Researcher: The target is an oxidoreductase from a Gammaproteobacteria bacterium, with this sequence: MSRIILDGAITESTWTTVEAGADHSAANVLVTIDDYAADPGLQGRKDAGVWVAADDDIDRLQAHVGSLELIALHFPAFTDGRALSHATTLRMRMGYTGELRAIGDVRRDQIEHMLRCGINAFELPEGADVDAALDGLKEFSHSYQTSTNTPEPLFRKRS

The starting binder is a nanobody: QVQLQESGGGLVQAGGSLRLSCAASGNISGIIAMGWYRQAPGKEREFVAGIFSNGETMYADSVKGRFTISRDNAKNTVYLQMNSLKPEDTAVYYCAVLKKSFGGRISIKFYWGQGTQVTVSS

The predicted pose of the binder on its target:
């Protein structure tokens, strides 16, 4: 299990990524686009999701965004614009409303930018201070709300 | 709830131009993106153009180079400038907002306007 930030709350996650061609019979697995597209059994499971490499063709998910509840976007580097482009495409062009999770090189000072692109879940690298990352995000949200004189909801816990 | 009011639709000859507007009011907190979708008779609703809160824009391939989306943040209004219109652009155009919502398990939702008709005659 890992601790992630989901919708502004620290949440324990049992989801695991599996590489192309690996066994994906376990619950709560994130598979490659290739494996998901090739296996109708995966497409019928609510405990199967997809992880997307920065150089993957996101258009291959179009037929599946209505049934997917978790898509993970891999950031090979925190500045990688391709992963951010996948987020905006999934949200607006494809209409995806499920969990969109940043994985890989996810840094606390980039979470606000990722959030503004429609990402709502953040798996920080091993050893990161997840509590400090969440506190920094809440401080930004409060400061922004106060300056615009418009209440912004605090992020909610998932449990 | 957020309220969306579209305007600017109508009848235009092929090659002509129209400008659509969509004003957001009510609960406008947490807007991630605003955009336009369209639905022709007998077809599914399809994405046309979007603009994110960071200013990034995106377009469907069928409209790139002809349509331009823009936003007036002070008015919470998004515009779609449609140039070089073709008969295949004929559709009901819907304004959409993608925003965070308070409460509930899923915190990101689409909200839709009532639509405005665009008809392009040949």

Where does it sit?

Modeller: On a patch of helices and loops around target M92. All structures and outcomes here are computed predictions, not measurements. Numbering is sequential along each chain, without an antibody scheme. Each step is compared with the reference, the best design so far.

Researcher: What happens with I to Y at position 108 and F to L at 110, in the binder's CDR3?

Modeller: The pair ranks far worse. In the reference, I108 rests against target N120, and F110 against target M92, G95 and T97. The variant has no reliable placement, so neither mutation can be singled out.

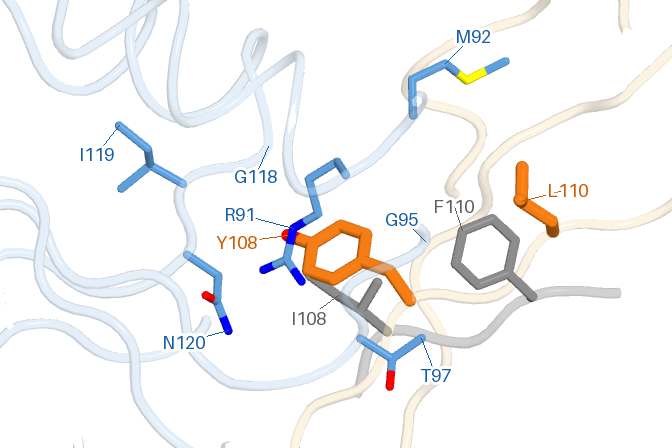
I to Y at 108 and F to L at 110 near target M92 and N120, with old side chains gray, new ones orange and target residues blue. Throughout, dashed lines are the polar contacts of just the one model drawn; some don't hold up in repeat predictions, and the text doesn't count them.

Researcher: And M to R at 58 in CDR2, with G to K at 103, G to Y at 104 and F to Y at 110 in CDR3?

Modeller: That is a much poorer predicted binder. The glycines have no lasting contacts, but M58 lies against target T88 and T89. Disturbing it or F110 may be responsible, though the new pose is too uncertain to tell.

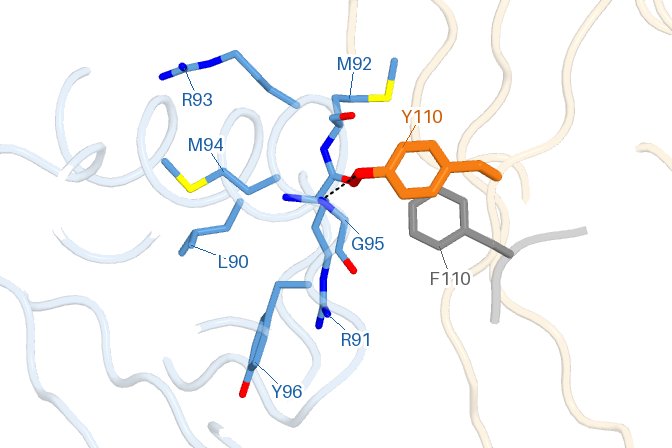
F to Y at 110, near target R91, M92 and G95.

Researcher: What about I to E at position 32, in CDR1?

Modeller: It is expected to hurt badly. I32 only grazes target R116, C117 and G118, yet the variant finds no dependable pose. Perhaps a charge is costly to shield from water here, even near an arginine.

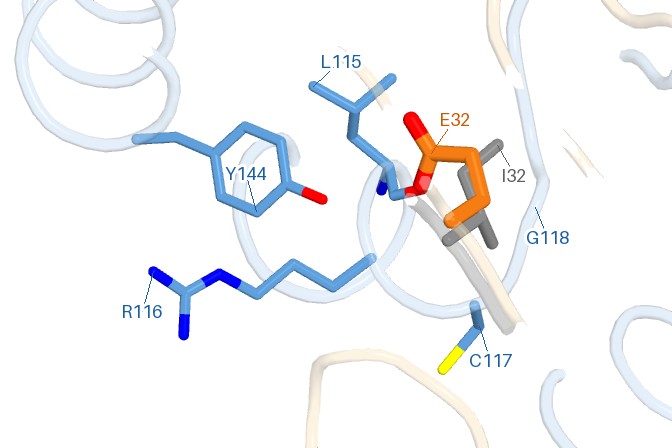
I to E at 32, beside target R116, C117 and G118.

Researcher: G to T at 50 and S to G at 53, both in CDR2?

Modeller: Together they are predicted to be very harmful. G50 brushes target M92 and S53 brushes target R116, while the variant cannot be placed reliably. Threonine might crowd the methionine, or glycine might loosen the loop.

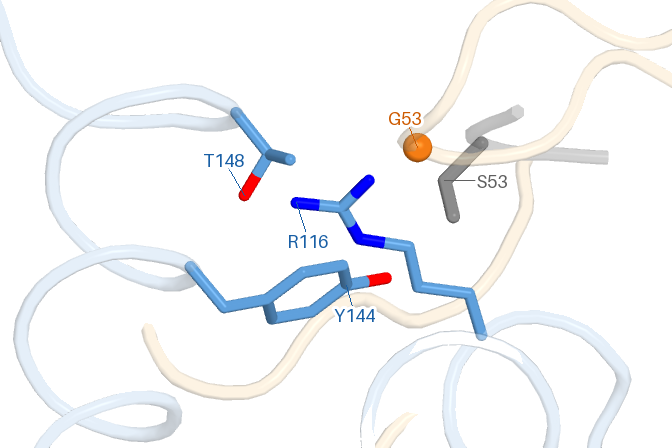
S to G at 53, with target R116 and Y144.

Researcher: How does F to Y at position 52, in CDR2, fare?

Modeller: It ranks worse. F52 nestles among target T88, R91, M92 and C117. Tyrosine hydrogen-bonds to the backbone of T88 and M92, but the binder moves and the R91 packing goes. The new bonds may not repay that disturbance.

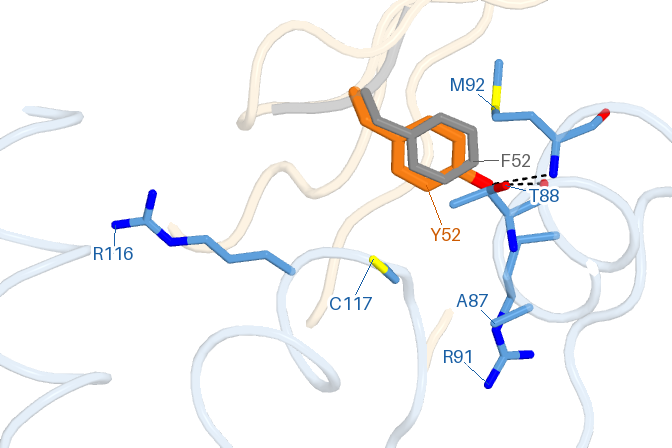
F to Y at 52, among target T88, R91, M92 and C117.

Researcher: And F to I at 52, with G to Q at 104?

Modeller: This is expected to be a weaker binder. I52 keeps only target T88, and Q104 makes no lasting contact. The pose changes and binder I108 gains target R91, which apparently cannot make up for the missing ring.

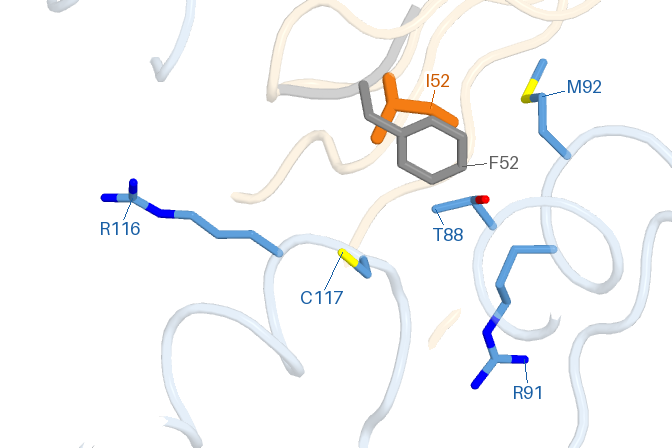
F to I at 52, with target T88, M92 and C117.

Researcher: What of F to D at 102 and I to V at 108, in CDR3?

Modeller: The pair ranks better and becomes the reference. Where I108 meets target N120, V108 lies against target R91 and T97 and forms a backbone hydrogen bond with T97. In the adjusted pose, binder S107 bonds to target N120 and the E99 backbone. Position 102 has no steady partner either way, so valine is the likelier cause, though it is not isolated.

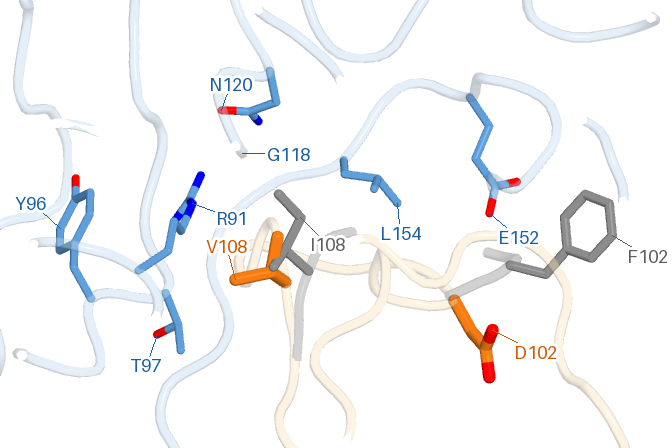
I to V at 108 and F to D at 102, with target R91, T97 and N120.

Researcher: I to G at 32, with G to Y at 104?

Modeller: That is expected to hurt greatly. Of I32's light contacts with target L115, R116 and G118, glycine keeps only R116, and Y104 finds no steady partner. As the binder moves, its F52 loses target R91, N54 loses target R116, and S107 loses its bond to target E99. I32 may help support the pose.

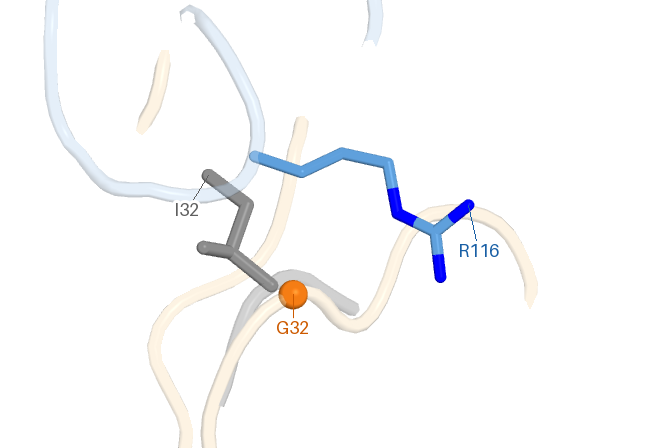
I to G at 32 near target R116, with the old binder laid onto the new pose.

Researcher: Take G to F at 50, M to H at 58, G to L at 104 and F to Q at 110.

Modeller: The combination ranks far worse, with no trustworthy pose. G50, M58 and F110 all face the target stretch from T88 to T97. Added bulk at 50 or lost nonpolar packing could be responsible, but the effects cannot be separated.

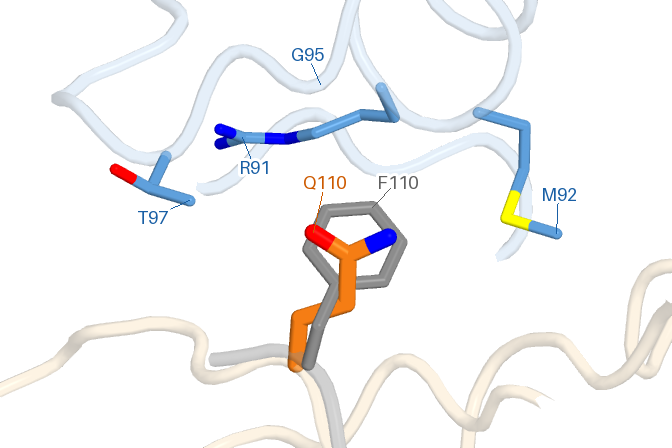
F to Q at 110 near target M92, G95 and T97, with the variant laid onto the earlier pose.

Researcher: What does E to I at position 56, in CDR2, do?

Modeller: It is predicted to be helpful, and is carried forward. E56 skims target T88 and C117, while I56 skims only C117 in a shifted pose. These contacts do not explain the gain, though removing a charge from the interface edge might.

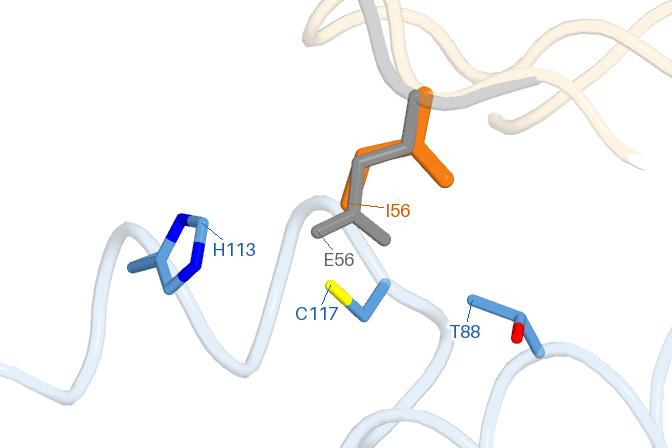
E to I at 56, near target T88, H113 and C117.

Researcher: And S to R at position 53?

Modeller: That gives a poorer predicted binder. S53 now has a backbone hydrogen bond with target R116. Arginine packs against R116 instead, bringing two positive charges together, which probably repel.

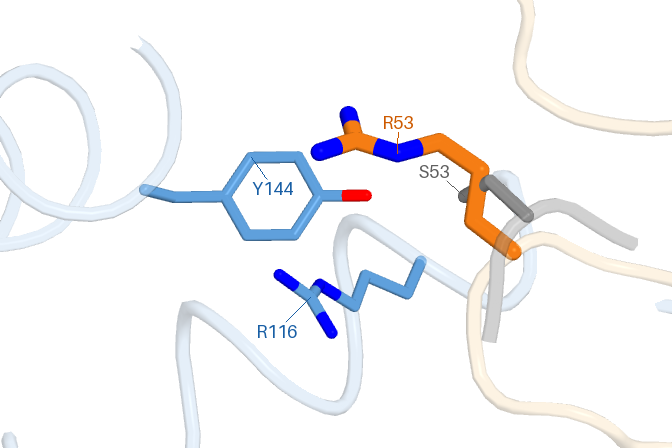
S to R at 53, beside target R116 and Y144.

Researcher: How about S to R at 29 in CDR1, N to H at 54, D to E at 102 and S to T at 107?

Modeller: The set ranks worse. S107 hydrogen-bonds to target T97, G98, E99 and N120, whereas T107 merely grazes target D7 and T97. Binder Y37 also loses its packing against target M92. These losses may outweigh H54 adding target C117 and I32 settling against target G118. Positions 29 and 102 have no steady contacts.

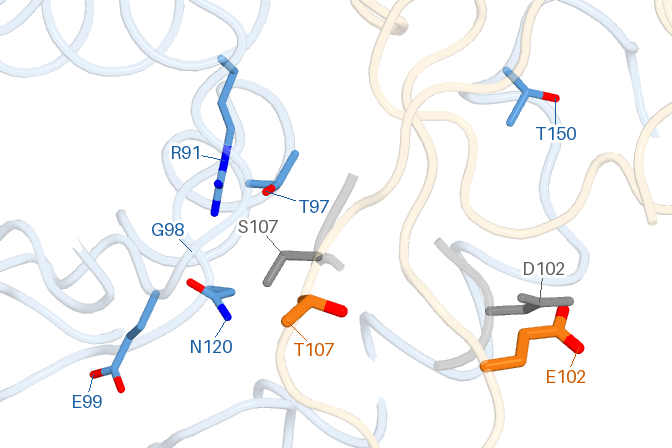
S to T at 107 and D to E at 102, with target T97, E99 and N120.

Researcher: S to R at 53, M to E at 58, K to R at 100 and V to I at 108?

Modeller: A weaker binder is expected. E58 gains hydrogen bonds to target T88 and T89, but R53 again sits by target R116. In CDR3, position 100 loses target D7, R105 loses its salt bridge to target E69, and positions 107 and 108 lose their backbone bonds to target T97. No single mutation can take the blame.

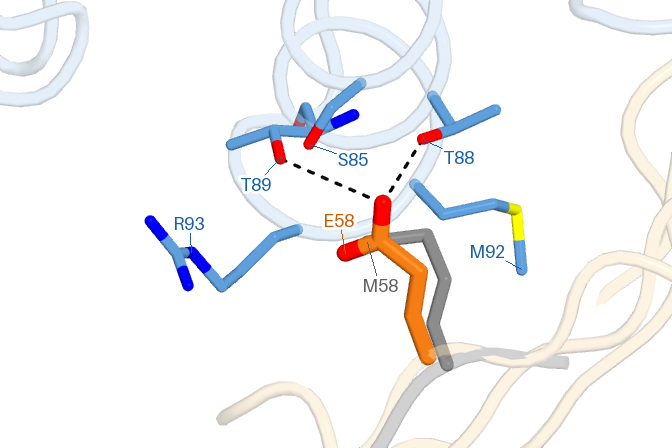
M to E at 58, near target T88 and T89.

Researcher: What if S to R at 53 comes with D to F at 102?

Modeller: It is predicted to be harmful. F102 makes only glancing contact with target S147, while R53 still faces the like charge of target R116. The arginine could suffice, since it ranks worse alone.

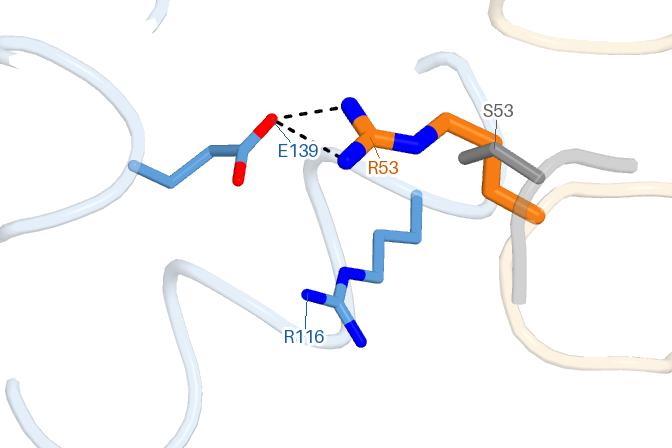
S to R at 53, with target R116 and E139.

Researcher: And S to P at 53, with F to Y at 110?

Modeller: Those rank far worse. Proline, which has no backbone NH, loses the bond to target R116. Y110 keeps target G95 and T97 and bonds to the R91 backbone, but the pose moves, taking binder Y37 off target M92 and bringing binder R105 near the positive target K46. Either mutation could be responsible.

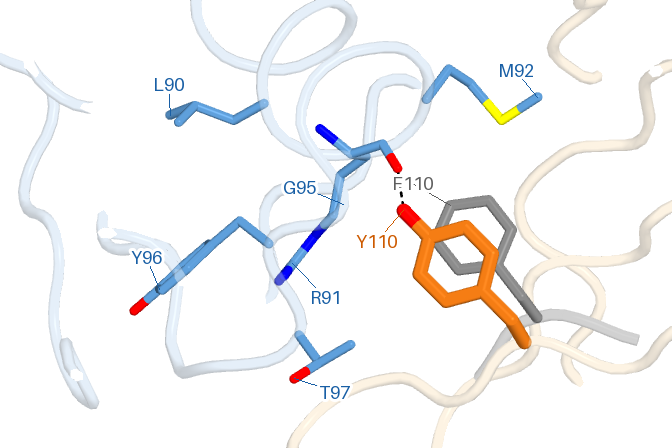
F to Y at 110, among target R91, G95 and T97.

Researcher: What about S to A at 29, G to N at 30, M to L at 58 and S to R at 107?

Modeller: This is expected to be a stronger binder, and becomes the reference. R107 keeps the backbone bond to target T97 and trades serine's other bonds for a salt bridge with target D7 and packing against L6, G98 and E99. The pose adjusts, and binder F110 regains target M92. L58 touches the target only lightly, and the CDR1 pair has no steady contact. Arginine is thus a plausible cause, but an unproven one.

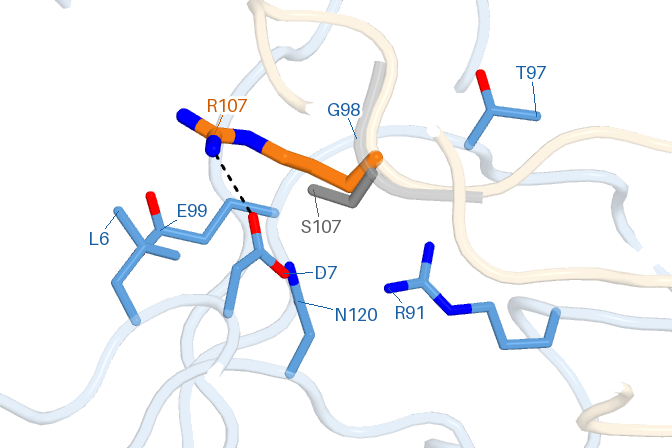
S to R at 107, with target L6, D7, T97 and E99.

Researcher: Which design is best overall?

Modeller: That one, which ranks far better than the start and has a confidently predicted interface. It carries A29, N30, I56, L58, D102, R107 and V108: QVQLQESGGGLVQAGGSLRLSCAASGNIANIIAMGWYRQAPGKEREFVAGIFSNGITLYADSVKGRFTISRDNAKNTVYLQMNSLKPEDTAVYYCAVLKKSDGGRIRVKFYWGQGTQVTVSS

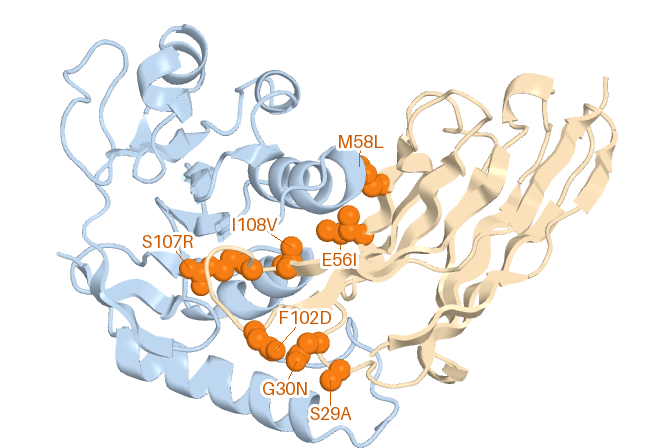
The whole final complex, with the target pale blue, the binder pale orange and side chains that differ from the start as orange spheres.

Researcher: So what does this target want from a binder?

Modeller: The predictions favor a largely nonpolar cradle for target M92, built from binder A33, Y37, F47, F52, L98 and F110. Phenylalanine is preferred at 52, and every variant replacing F110 ranks far worse, though always alongside other mutations.

In CDR3, they favor backbone bonds from 107 and 108 to target T97, with compact valine at 108 and arginines at 105 and 107 pairing with target E69 and D7. Near target H113, R116 and C117, they favor isoleucine at 32 and 56, serine at 53 and a hydrogen-bonding asparagine at 54.

They disfavor a positive charge at 53, glutamate at 32 and, less certainly, bulk at 50. Extra hydrogen bonds do not appear worth having when they disturb the packing around target M92.